Scientist: The target is a DinB-like domain-containing protein from Acidobacteriota: MKVMSDIPTLLERYRRGAELLAVVLTGVFGEEEEFALAPGKWSIRQIVAHLADAELVGAHRFRQVIAEDDPTLIAYDQDRWTANLDYARRKPKQSLETFRRIRAENYELLKALPETAFARAGNHSERGRVTLGELLEEYAGHAESHARRLQEIREEYKRAKGKK

The starting antibody Fv is: VH: EVQLVQSGAEVKKPGSSVKVSCKASGGTFTDYTISWVRQAPGQGLEWMGGINLMFRIINYAQKFQGRVTITADESTSTAYMELSSLRSEDTAVYYCARRPNLLARTKKNDHSWGQGTLVTVSS VL: NFMLTQPHSVSESPGKTVTISCTRSSGSILVAAVYWYQQRPGSAPTTVIYRDTRRPSGVPDRFSGSIDSSSNSASLTISGLKTEDEADYYCQSSDLLNKYYVFGGGTKLTVL

Modelled complex:
Amino acid sequence: MKVMSDIPTLLERYRRGAELLAVVLTGVFGEEEEFALAPGKWSIRQIVAHLADAELVGAHRFRQVIAEDDPTLIAYDQDRWTANLDYARRKPKQSLETFRRIRAENYELLKALPETAFARAGNHSERGRVTLGELLEEYAGHAESHARRLQEIREEYKRAKGKK
Amino acid sequence: EVQLVQSGAEVKKPGSSVKVSCKASGGTFTDYTISWVRQAPGQGLEWMGGINLMFRIINYAQKFQGRVTITADESTSTAYMELSSLRSEDTAVYYCARRPNLLARTKKNDHSWGQGTLVTVSS
Amino acid sequence: NFMLTQPHSVSESPGKTVTISCTRSSGSILVAAVYWYQQRPGSAPTTVIYRDTRRPSGVPDRFSGSIDSSSNSASLTISGLKTEDEADYYCQSSDLLNKYYVFGGGTKLTVL
Repeated sequence: MKVMSDIPTLLERYRRGAELLAVVLTGVFGEEEEFALAPGKWSIRQIVAHLADAELVGAHRFRQVIAEDDPTLIAYDQDRWTANLDYARRKPKQSLETFRRIRAENYELLKALPETAFARAGNHSERGRVTLGELLEEYAGHAESHARRLQEIREEYKRAKGKK
Repeated sequence: EVQLVQSGAEVKKPGSSVKVSCKASGGTFTDYTISWVRQAPGQGLEWMGGINLMFRIINYAQKFQGRVTITADESTSTAYMELSSLRSEDTAVYYCARRPNLLARTKKNDHSWGQGTLVTVSS
Repeated sequence: NFMLTQPHSVSESPGKTVTISCTRSSGSILVAAVYWYQQRPGSAPTTVIYRDTRRPSGVPDRFSGSIDSSSNSASLTISGLKTEDEADYYCQSSDLLNKYYVFGGGTKLTVL
């Protein structure tokens, strides 16, 4: 029981990810949505679409690990999804709202669990055995990591436009 | 091919510091967690700490808290471990080891170890 | 913190099968993944099993890992033993959120 005292802190990190992204994306519109740091890198639009779809996959994985015994967690190819699901045409405001709604529902589901439930596990098709606690930490950190990347892109965009 | 290449052996005096480097090739540097593990002569493996490069989270073993500093430089794909206030019992081979994070973009499960860095602490 | 206990040594003949145990002293073996490392004399460790049961590329399928929750232990099984398998073997696990890692004391495998 004492080993799991960090779960409430982790849940709060997960919940705040939507607020963090909303702050970072405040004022993004028009040409800025298409901006990327370099050729081959994802634009702001593509990153936000990715965040929404990753959260959808996470929602399924959380439910599998909570409700089933040793479920198979299917891997996916993020670059193929970005290309073949046409992220370049996604609307960032809609993607952010999708992310926010899914995360809010996932948060309520996870928050209601006893701390012992976070030792429940699934079998990731590429990574092997993964606990619910590990999944939660990865998804909390994933949003934080992309928020930092989005901040970098916005700073570079302002620098490029400020020369005009 | 995934490789971790560490800096060369060092001889240090008690009370000094050592900084060991671990340069990674292959894969995306930030998709990994890098651990630092040491092995004293005739002894087993001892975890010192690690860095989750994706999330920029650093954890230290309690035994080394306050003496060890782990850092990384994404631009050179290099992780570092610095151990201060060296004592003779810090004489060991120091390893870095890499494992992919769960949500890493890479499809390969690249689990690798550096070649080791002998640090000898003597008067 | 917890400890991982391994036998100090095991031995077996070429072609036979050996199993090396790794018992967790507190908390469930299921709270975190178990890794197995092989270290030949004079060499760096290599990973032979990750996340309980998986083999990295290049590790032969005669190496297998398993978990037994009833004995709160993990096991490394090596079938079809070869003289090249003579090495020290370490298990490793962690707390639930991977904030600290613990290695077993190591097992010296002798192939007679």

Colleague: All the structures and binding effects we discuss are computed predictions, not measurements.

Scientist: Numbering each chain sequentially, with H: for heavy, L: for light and no prefix for the target, what does L:A32G do?

Colleague: It is predicted to strengthen binding and becomes the incumbent. In CDR-L1, alanine only grazes R129, and glycine makes no lasting target contact, so the contacts don't explain the gain.

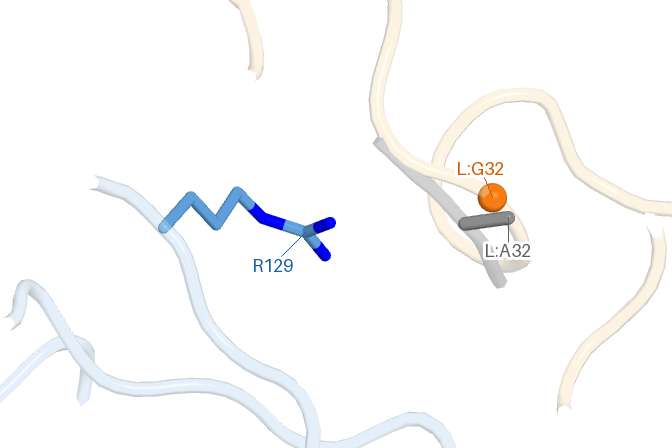
L:A32G beside R129, with the old side chain gray, the new one orange and target residues blue. Here and below, any dashes link polar atoms that lie close in one sampled model; the description keeps to bonds found in a majority of the models.

Scientist: What about L:R54Q in CDR-L2?

Colleague: Predicted binding weakens, so arginine stays. Glutamine still rests against G128 but loses the hydrogen bonds to the H124 and S125 backbone, perhaps for lack of reach. Backbone bonds from H:A104 and H:T106 to R127 also disappear.

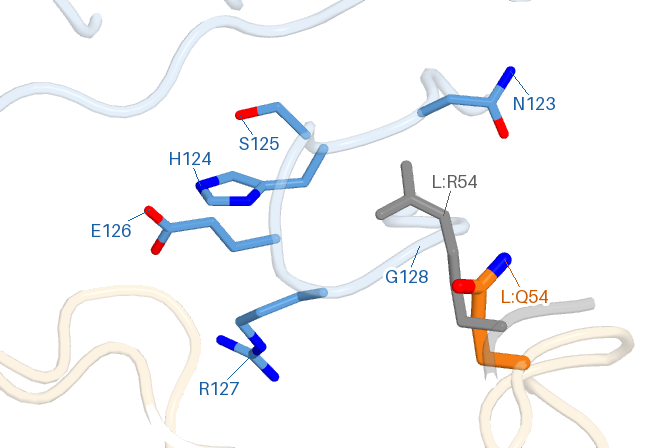
L:R54Q with H124, S125 and G128.

Scientist: How does H:F55S in CDR-H2 fare?

Colleague: It is predicted to strengthen binding greatly and is carried forward. Phenylalanine lies against E137, E138 and G141; serine hydrogen-bonds to E137 and, through its backbone, to R13. H:N52 gains a bond to E138, and H:M54 settles against G141 and H142. A small polar residue may suit this acidic patch while making room for its neighbor.

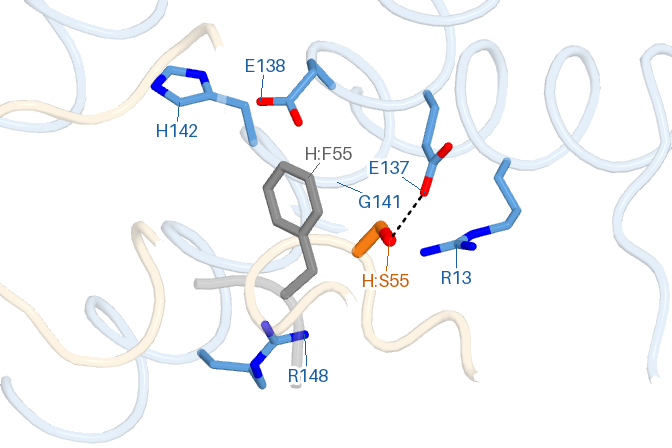
H:F55S with R13, E137, E138 and G141.

Scientist: And replacing that neighbor, H:M54V?

Colleague: This is predicted to weaken binding and is dropped. Valine keeps methionine's G141 contact but loses H142 and the backbone bond to R148, and the H:E74 salt bridge with R149 goes too. The longer, flexible methionine probably fits this helix better.

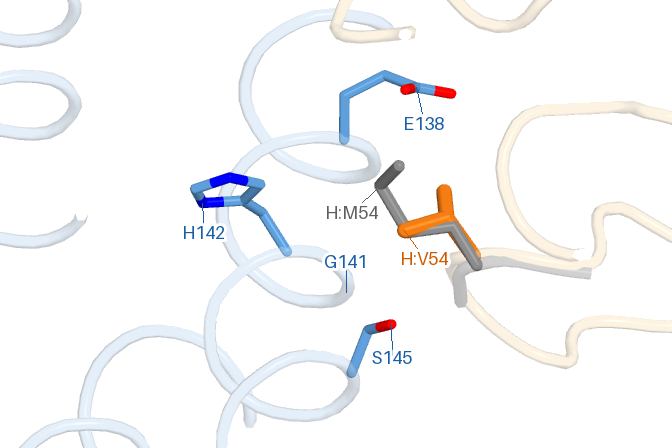
H:M54V near G141 and H142.

Scientist: What happens with H:T30I in CDR-H1?

Colleague: Predicted binding is about the same, and the incumbent stands. Both residues merely brush S145, suggesting little is at stake here.

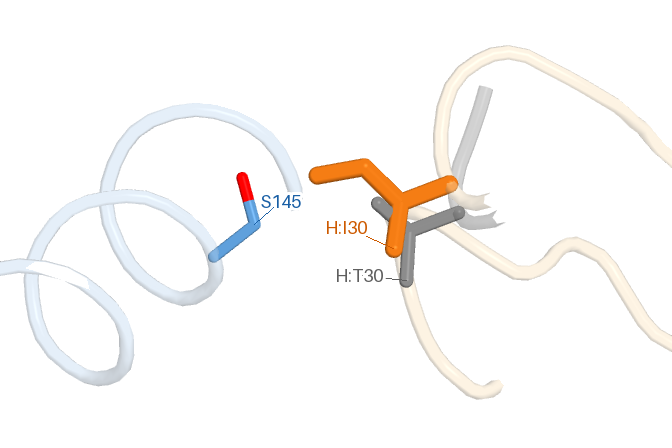
H:T30I beside S145.

Scientist: And H:N101L in CDR-H3?

Colleague: The replacement is predicted to strengthen binding, giving a new incumbent. Like asparagine, leucine contacts E138 and bonds to R127 through its backbone. Elsewhere, L:L96 gains contact with T131 and L:K99 a salt bridge with D6, while the hydrogen bonds from H:N52 and H:S55 vanish. The local contacts leave the gain unexplained.

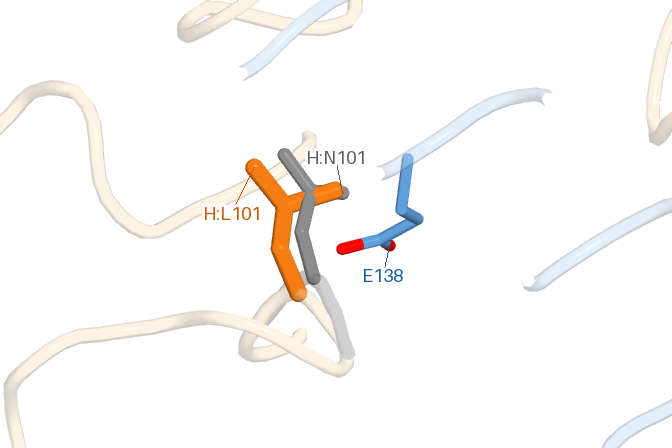
H:N101L beside E138.

Scientist: What does the L:R51Y trial in CDR-L2 show?

Colleague: It is predicted to weaken binding sharply, so it is discarded. Arginine touches G128, hydrogen-bonds to the R129 backbone and forms a salt bridge with E134. Tyrosine lies along R127 to R129 with neither polar interaction, and the H:L101 bond to R127 is lost. Surface contact apparently cannot replace that pairing.

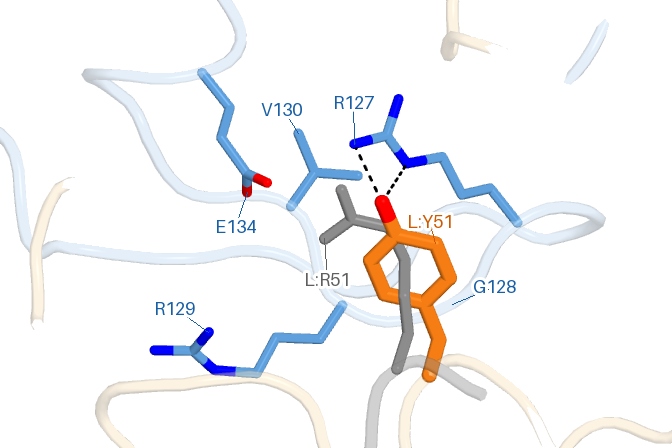
L:R51Y with R127, G128, R129 and E134.

Scientist: How about H:R105S in CDR-H3?

Colleague: Binding is predicted to weaken, and the incumbent remains. Arginine lies against W42 and Q78 and pairs with D79, whereas serine only skims Q78. H:L103 also loses its backbone bond to Q78. Length and positive charge may both matter.

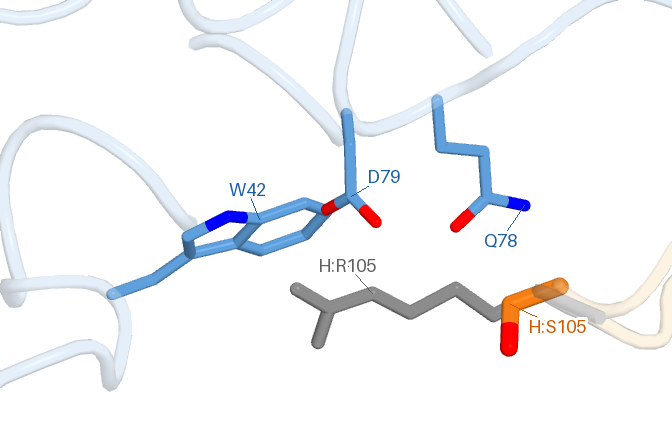
H:R105S with W42, Q78 and D79.

Scientist: And L:L96F in CDR-L3?

Colleague: Predicted binding hardly changes, so leucine stays. It contacts V3, F118, A119 and T131; phenylalanine keeps F118 and A119 and bonds to T131 through its backbone. This largely nonpolar patch seems to accept either.

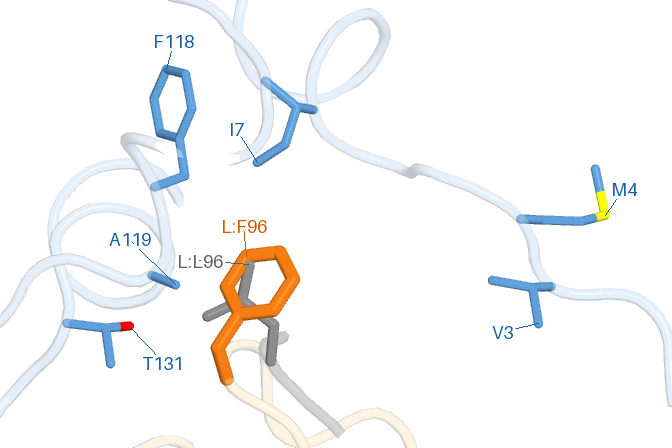
L:L96F with V3, F118, A119 and T131.

Scientist: What about the framework replacement L:Y50H?

Colleague: It leaves predicted binding about level and is not adopted. Tyrosine sits at the fringe of E126 and R127, while histidine hydrogen-bonds to the R127 backbone. An added bond need not bring a net gain, since polar groups give up water to form it.

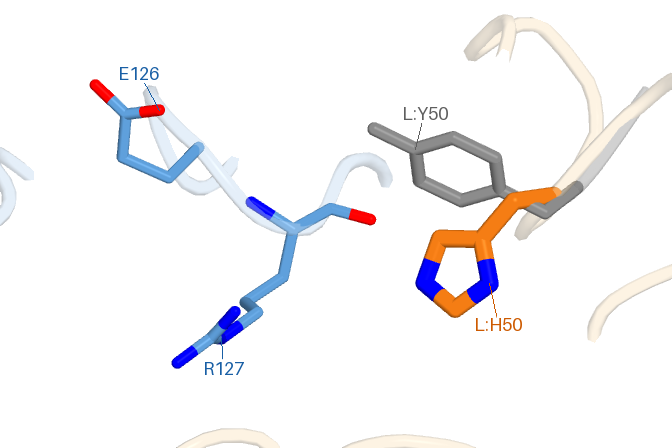
L:Y50H near E126 and R127.

Scientist: How does H:R56N in CDR-H2 compare?

Colleague: No appreciable change is predicted, so the incumbent holds. Arginine lies against the similarly charged R148, which asparagine scarcely reaches. Reduced repulsion may be offset by lost contact.

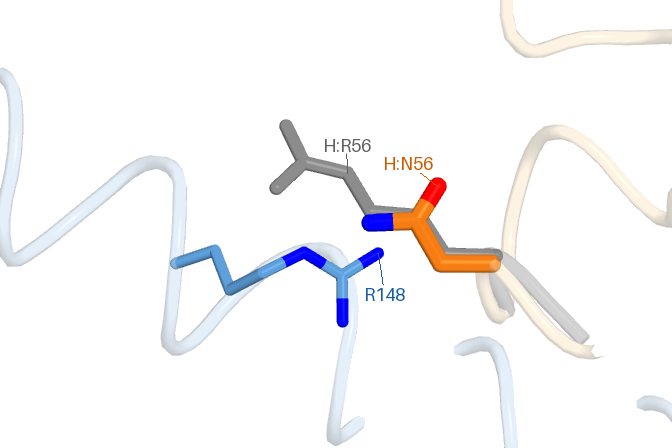
H:R56N beside R148.

Scientist: Back in CDR-L3, what does L:L96K do?

Colleague: Lysine is predicted to weaken binding and is set aside. It loses leucine's contacts with V3 and F118 and only grazes A119 and T131. With phenylalanine tolerated, this suggests a preference for hydrophobic side chains.

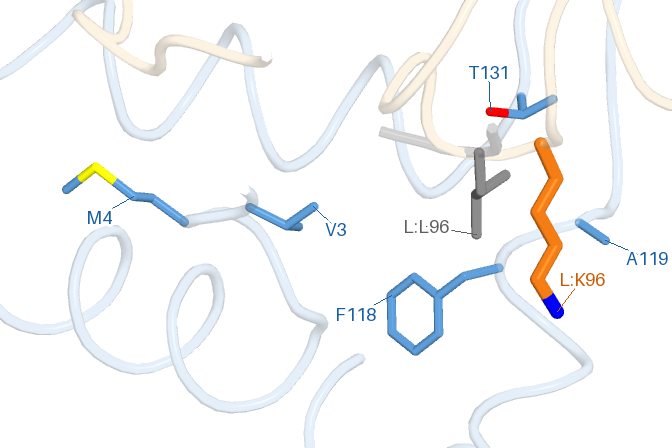
L:L96K with V3, F118, A119 and T131.

Scientist: And H:L102R in CDR-H3?

Colleague: A large weakening is predicted, so leucine is retained. Arginine keeps the contacts with R127, V130, E134 and E138, even adding an E138 salt bridge. However, H:L103 loses H142, H:K107 its E126 salt bridge, and H:K108 its backbone bond to R127. Accommodating a long, charged side chain may disturb the loop.

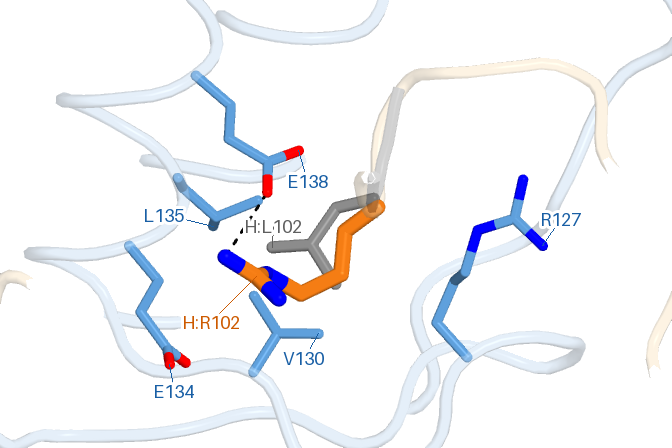
H:L102R with R127, V130, E134 and E138.

Scientist: What comes of H:K107N in the same loop?

Colleague: Predicted binding stays roughly even, and lysine remains. Asparagine still touches E126 but trades the salt bridge for a hydrogen bond to the Y76 backbone and another from its own backbone to R127. These changes may cancel.

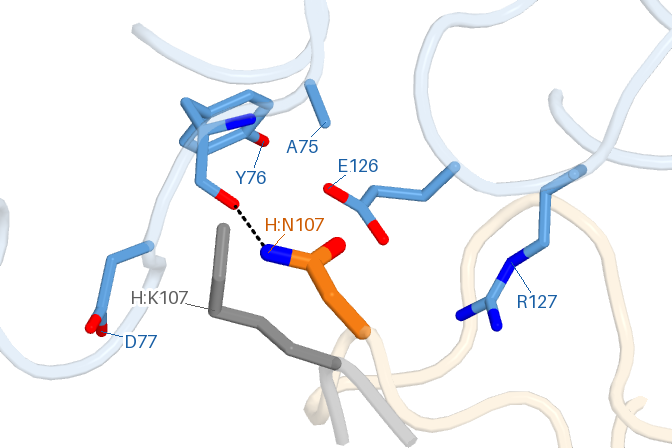
H:K107N with Y76, E126 and R127.

Scientist: What about H:R105G?

Colleague: Glycine is predicted to weaken binding and is not kept. Like serine, it gives up W42 and D79 and hardly meets Q78, and H:L103 again loses its Q78 bond. That shared pattern points to the missing arginine rather than glycine's flexibility alone.

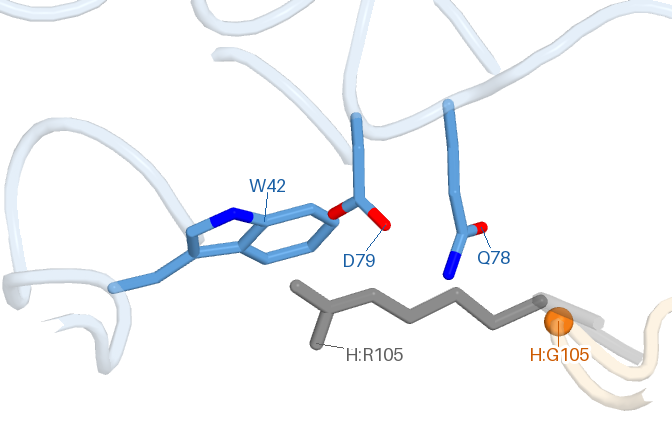
H:R105G with W42, Q78 and D79.

Scientist: How does L:L30W in CDR-L1 fare?

Colleague: Predicted binding weakens, leaving the incumbent in place. Both residues lie against R129 and bond to it through their backbone. Elsewhere, H:L102 loses its close fit with V130 and E138, and L:K99 with D6. The bulky ring may shift the interface, though the local contacts show no cause.

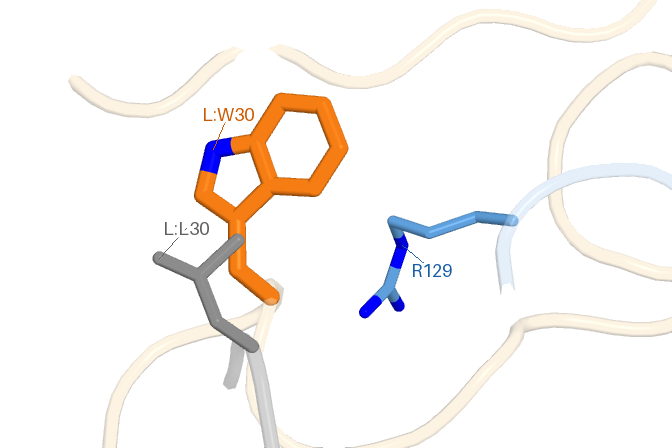
L:L30W beside R129.

Scientist: Which design is best overall?

Colleague: The one combining L:A32G, H:F55S and H:N101L, predicted to bind far more strongly than the start, with a confidently modelled interface: VH: EVQLVQSGAEVKKPGSSVKVSCKASGGTFTDYTISWVRQAPGQGLEWMGGINLMSRIINYAQKFQGRVTITADESTSTAYMELSSLRSEDTAVYYCARRPLLLARTKKNDHSWGQGTLVTVSS VL: NFMLTQPHSVSESPGKTVTISCTRSSGSILVGAVYWYQQRPGSAPTTVIYRDTRRPSGVPDRFSGSIDSSSNSASLTISGLKTEDEADYYCQSSDLLNKYYVFGGGTKLTVL

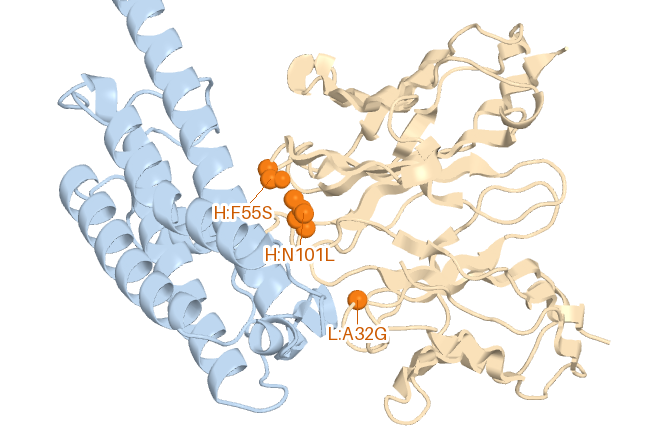
The final complex, with the target pale blue, the binder pale orange and the side chains changed from the start as orange spheres.

Scientist: So what does this target want from a binder?

Colleague: The predictions favor a CDR-H3 whose backbone bonds to R127, with leucines at H:101 to H:103 against the helix around E138. They favor arginine where it has specific partners: H:R105 at W42, Q78 and D79, L:R51 at E134 and the R129 backbone, and L:R54 at the H124 and S125 backbone. They also prefer methionine at H:54, a hydrophobic residue at L:96, small polar serine at H:55 and glycine at L:32.

The replacements tried at H:30, H:56, H:107 and L:50 make little predicted difference. The predictions argue against removing those partnered arginines, shortening H:M54, putting tryptophan at L:30, or placing positive charge at L:96 or H:102, even where it adds a salt bridge.